Side-chain changes in a nanobody against a Rhodobacterales DUF6455 protein

The starting design was a 122-residue nanobody (VHH) with no reliably predicted position on its target, a DUF6455 domain-containing protein from Rhodobacterales. All structures and outcomes here were computed from models of the interface, and none was measured.

Target sequence: MTTPVPQREKMRRHTALFDDMAHRVGVDLQDSAISGALTMDEISHAVARCCGCDAPQHCAGLLRREVPMERPPNYCRNGDLLMRLKGDT

Starting binder: QVQLQESGGGLVQPGGSLRLSCAASGFTLDDNDMSWVRQAPGEGREWVSAINAIVGFIYYADSVKGRFTIARDNVKNTLYLLMDSLKSDDTAVYYCARLKGSYFTLSSLDIWGQGTQVTVSS

Residues are numbered sequentially along each chain, without an antibody numbering scheme. Each candidate was made from, and compared with, the best design so far, called the baseline.

Introduced into the binder's CDR1, D33F left the predicted affinity about the same. Neither the acid nor the aromatic ring gave a dependable pose, so there were no contacts to compare, and the baseline stayed.

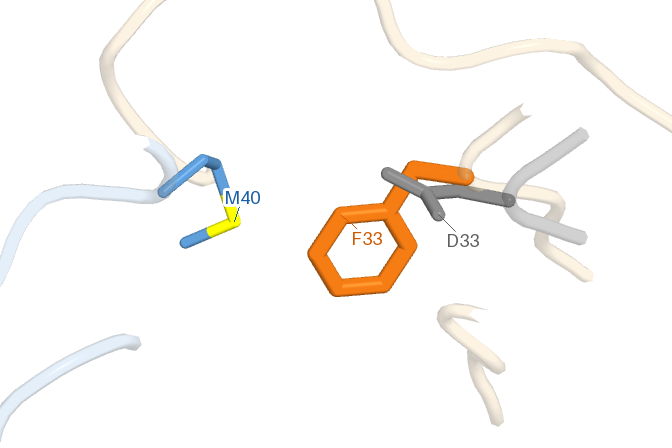
D33F near target M40, with the old side chain in gray, the new one in orange and target residues in blue. These views use one predicted model apiece and draw its polar contacts as dashes; a bond that most other predictions lack is treated as absent in the text.

Scoring A53P, in CDR2, suggested essentially unchanged binding. Proline restricts a loop's backbone, but the binder's placement remained uncertain, and the mutation was dropped.

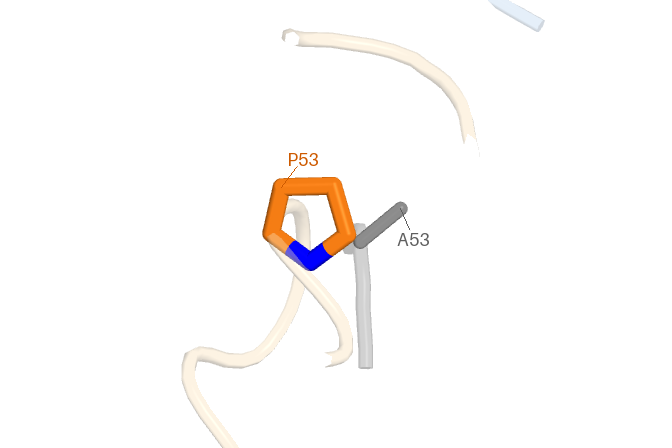
A53P, with no target residue close enough to be drawn.

The computed verdict on G101S, in CDR3, was that binding held about steady. Trading flexible glycine for a small polar residue did not settle the pose either, and glycine stayed.

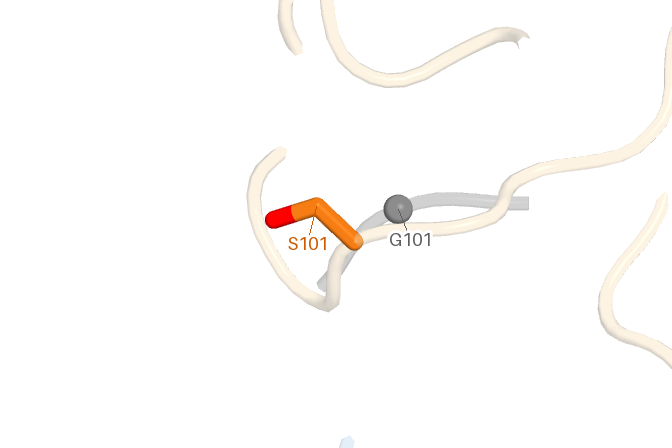
G101S, with no target residue within drawing range.

In the Y59N/F104R variant, the predicted interaction was weakened. Aromatic residues in CDR2 and CDR3 gave way to an amide and a positive charge. Without a trustworthy pose, contacts could not explain the loss, and neither mutation was kept.

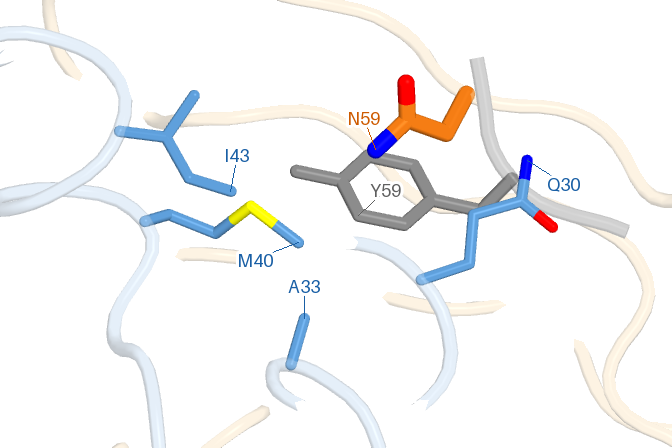
Y59N beside target Q30, A33, M40 and I43.

Checked in silico, I58K/F104I looked like a large upgrade. The binder now took a defined position, with I104 in CDR3 resting against target A33 and M40, while K58 in CDR2 only grazed target Q30. Isoleucine may have fitted that nonpolar patch better than a broad ring, but neither mutation was tried alone, so the credit belonged to the pair. This candidate became the baseline.

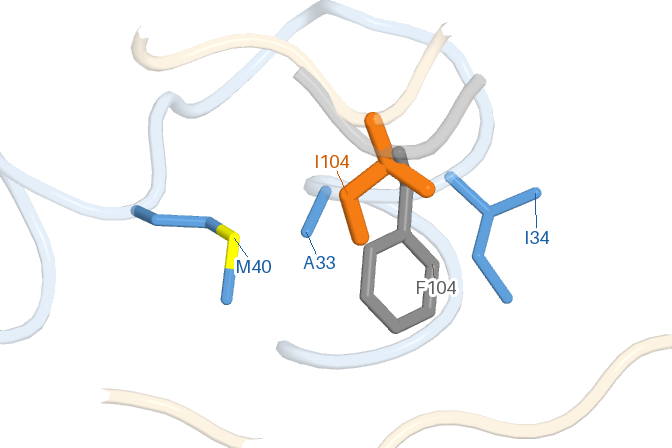
F104I beside target A33, I34 and M40.

After D33N, the binder was predicted to bind more tightly. This CDR1 residue lay against target M40 both before and after. Elsewhere, binder D62 came near target D31, a pairing of like charges unlikely to help. The contacts did not explain the gain, although a neutral amide plausibly cost less than a charge to shield from water beside methionine. N33 was carried forward.

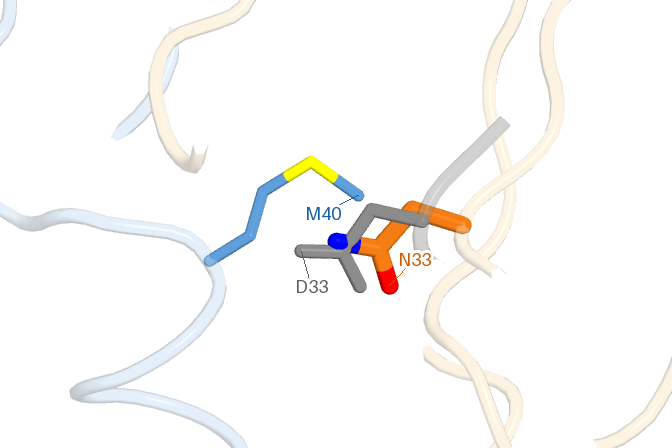
D33N next to target M40.

Placed in CDR2, I54E compromised the predicted affinity. Isoleucine had leaned on target R8 and made a backbone hydrogen bond to R12. Glutamate instead hydrogen-bonded to target T3 and touched M11, and binder D62 no longer sat near target D31. These changes apparently did not repay the lost arginine contacts, so I54 stayed.

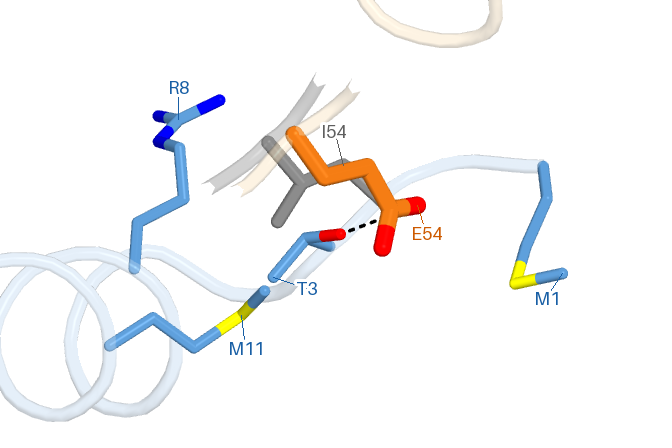
I54E with target M1, T3, R8 and M11.

Scoring N52S, also in CDR2, suggested much poorer binding. Asparagine had packed against target M40 and hydrogen-bonded to both the M40 backbone and S44. Serine kept only a faint touch on M40, probably because its short side chain could not bridge the two as an amide could. The candidate was set aside.

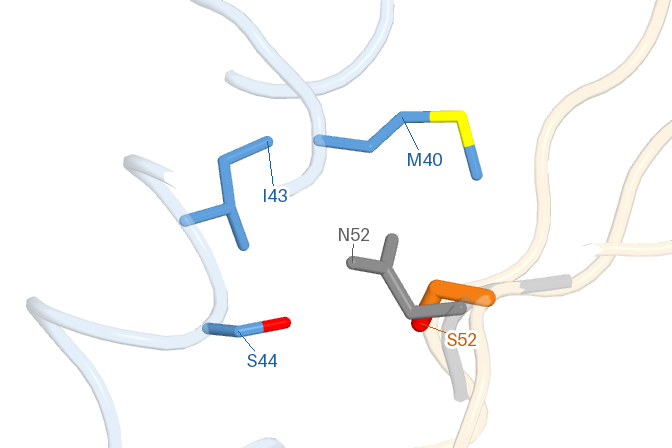
N52S with target M40, I43 and S44.

For I54F, the modelled verdict was that binding worsened. The ring merely brushed target T3, R8 and R12, giving up isoleucine's close fit on R8 and the backbone hydrogen bond to R12. Hydrophobicity alone seemed insufficient here, and the baseline stood.

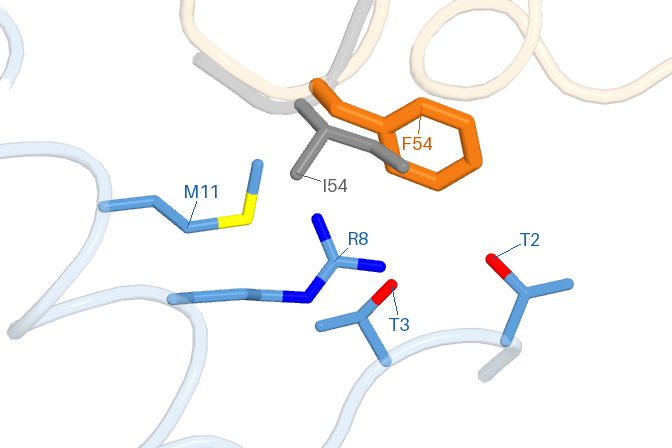
I54F with target T2, T3, R8 and M11.

In the I54W/V55W variant, the computed interaction was greatly weakened. In CDR2, V55 had nestled among target M11, S44 and V47, with a backbone hydrogen bond to T15. W55 added packing against T15 and I43, and its hydrogen bond moved to R12. W54 spread over target Q7, R8 and M11, its backbone bond shifting from R12 to R8.

Meanwhile the salt bridges from binder D30 to target R12 and from binder D31 to target R8 broke, as did the bond from binder N52 to the target M40 backbone. Binder K58 gained a backbone bond to target Q30, but binder R72 approached the like-charged target R8. The two bulky rings probably displaced their neighbours, and both were rejected.

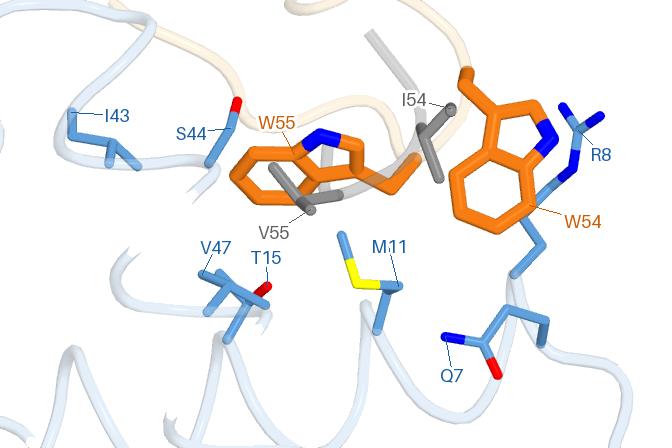
I54W/V55W among target Q7, R8, M11, T15, I43, S44 and V47.

In silico, D30Q/I54D looked like a severe downgrade. D30 in CDR1 had formed salt bridges with target R8 and R12, whereas neutral glutamine found no lasting contact. D54 gave up isoleucine's arginine contacts and scarcely reached target M11. Binder D31 also lost target R8, and binder V55 lost target M11 and T15. The hold on this helix appeared to loosen broadly, though the blame could not be divided, and the pair was discarded.

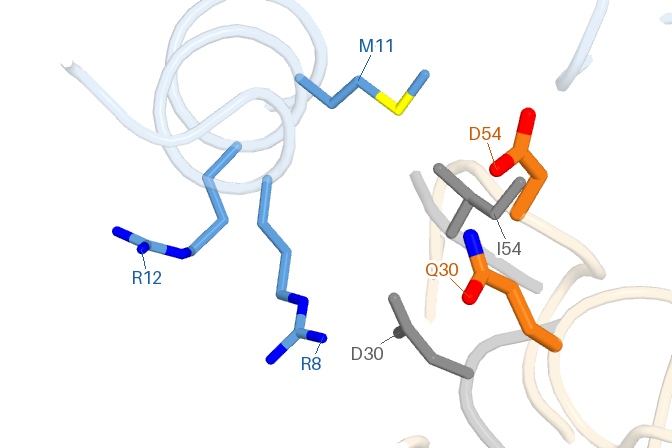
D30Q/I54D with target R8, M11 and R12.

After D30Y, the binder was expected to bind more loosely. Tyrosine hydrogen-bonded to target T3 and lay against T3 and R8, but could not form the aspartate's salt bridges. Binder D31 and I54 lost their arginine contacts too, while binder K58 gained a backbone bond to target Q30. This single mutation suggested that negative charge mattered at position 30, and aspartate was retained.

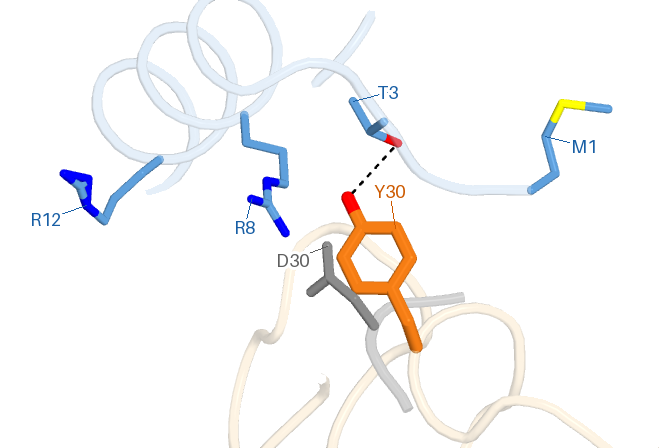
D30Y with target M1, T3, R8 and R12.

Introduced into CDR3, L99M improved the predicted affinity. Both side chains rested on target M40, so the differences lay nearby. Binder A50 now also met M40, binder I104 reached target I34, and binder N33 replaced S102 as the hydrogen-bond partner of target D41. Unbranched, flexible methionine may have let the binder settle more closely around M40. M99 joined the baseline.

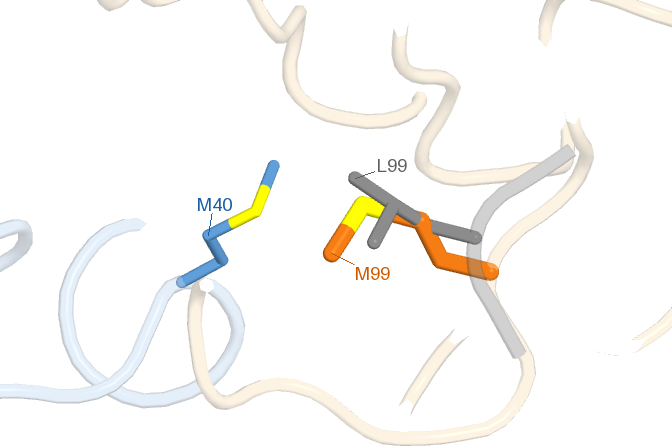
L99M next to target M40.

Scoring N52Y suggested far poorer binding. In place of asparagine's hydrogen bonds to target M40 and S44, there was no longer any dependable pose. The ring was probably too large for this site, and N52 remained.

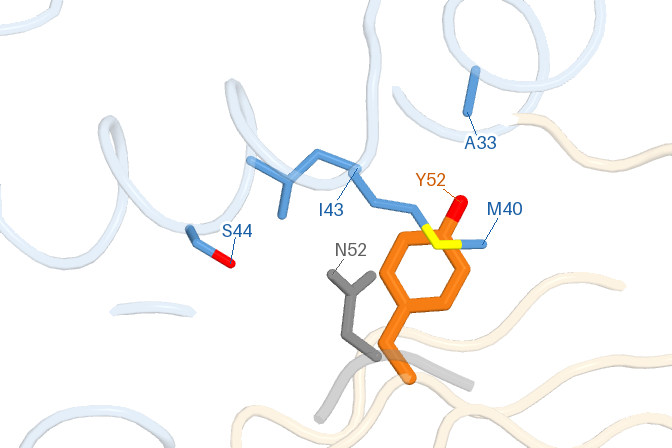
N52Y with target A33, M40, I43 and S44.

The predicted verdict on N33L/A53I was that binding worsened sharply. L33 still touched target M40 but lacked the amide that had bonded to D41, and I53 lost alanine's light contact with target S44. Binder D30 lost its bridge to target R12, while binder A50 lost its packing on target M40 and N52 its bond to that backbone. The missing amide, the added bulk or both could have been responsible, and neither mutation was adopted.

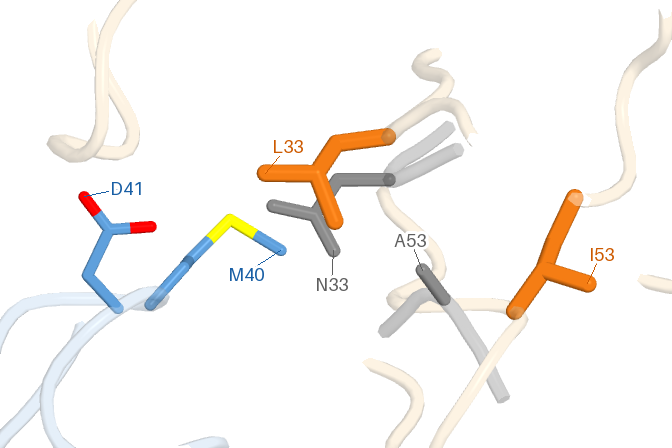
N33L/A53I with target M40 and D41.

In the Y59W variant, the modelled interaction was much weakened. Tyrosine in CDR2 had covered target Q30, A33, M40 and I43. Tryptophan added I34, and binder K58 gained a backbone bond to target Q30. However, binder N33, A50 and V55 lost their respective contacts with target D41, M40 and S44. The larger ring seemingly widened its own footprint at its neighbours' expense, so tyrosine stayed.

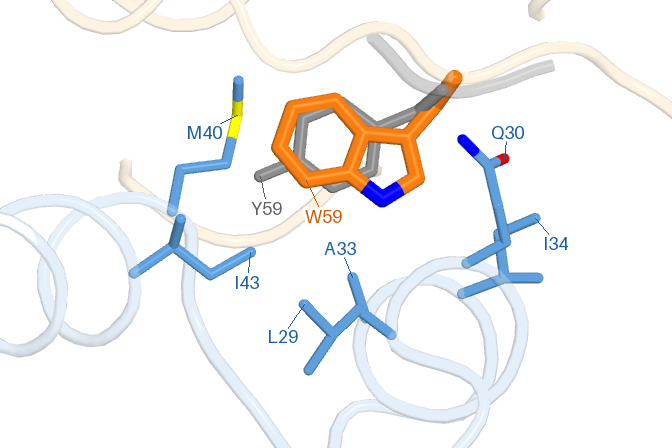
Y59W among target L29, Q30, A33, I34, M40 and I43.

Checked computationally, N52V looked like a downgrade. Valine kept the packing against target M40 but could make neither of asparagine's hydrogen bonds. Binder S102 gained bonds to the backbone of target M40 and D41, yet binder N33, A50 and V55 again lost D41, M40 and S44. As with serine and tyrosine, the result pointed to a need for the amide's particular size and polarity, and the mutation was not kept.

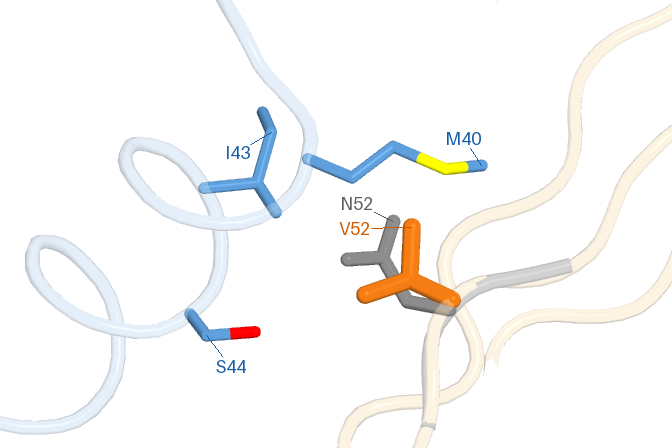
N52V with target M40, I43 and S44.

After D30R/I104T, the binder was predicted to bind far more loosely. R30 put a positive charge where aspartate had paired with target R8 and R12, and it held no stable contact. T104 exchanged packing on target A33, I34 and M40 for a hydrogen bond to the A33 backbone. Binder D31 lost target R8, binder A50 lost target M40, and binder S102 took over target D41 from N33. Charge repulsion and lost nonpolar contact were both plausible causes, and the baseline was unchanged.

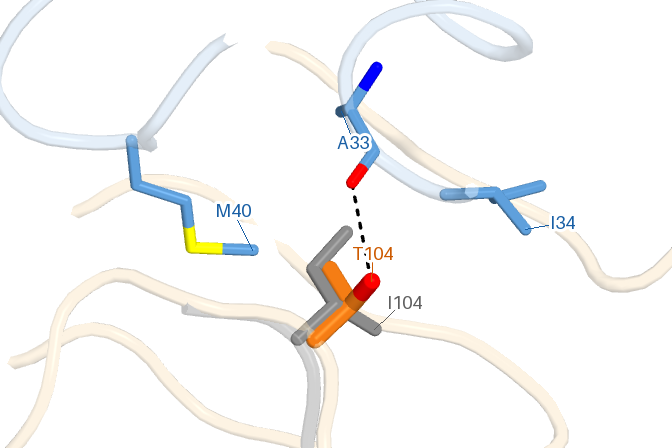
I104T beside target A33, I34 and M40.

The best design in the series carried D33N/I58K/L99M/F104I. It had a confidently modelled interface and far better predicted binding than the start.

Final binder: QVQLQESGGGLVQPGGSLRLSCAASGFTLDDNNMSWVRQAPGEGREWVSAINAIVGFKYYADSVKGRFTIARDNVKNTLYLLMDSLKSDDTAVYYCARMKGSYITLSSLDIWGQGTQVTVSS

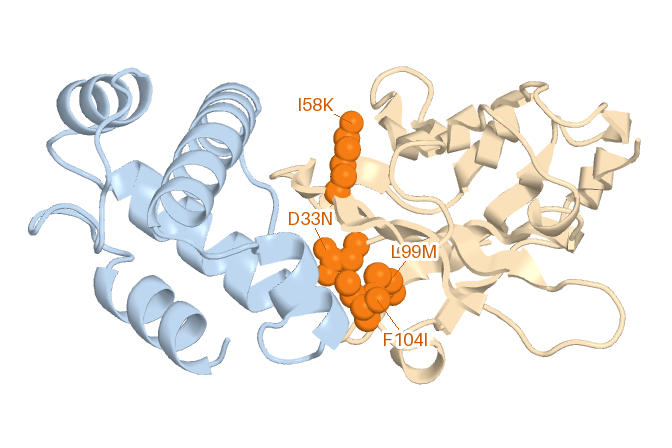
The whole final complex, with the target in pale blue, the binder in pale orange and the side chains that differ from the start as orange spheres.

The predictions favored a binder that surrounded target M40 with uncharged side chains, namely N33, A50, N52, Y59, M99 and I104. Asparagine suited positions 33 and 52, where it combined packing with hydrogen bonds to target D41, S44 and the M40 backbone. Methionine was preferred to leucine at 99, and tyrosine to tryptophan at 59. Nonpolar I104 covered target A33 and I34, although it entered together with K58 and its own contribution was never isolated.

Along the target helix bearing R8 and R12, the models favored an acid at binder position 30, supported by binder D31, and compact, branched hydrophobic residues at 54 and 55. Binder W47, F57 and Y103 added packing, and binder K65 formed a salt bridge with target D31, but these positions were not varied. The predictions argued against large rings at 52 and 54, paired tryptophans at 54 and 55, acids at 54, and removing the charge at 30 or the amide at 52. They favored preserving the salt bridges and the close fit around target M40 over adding contacts with a bigger side chain.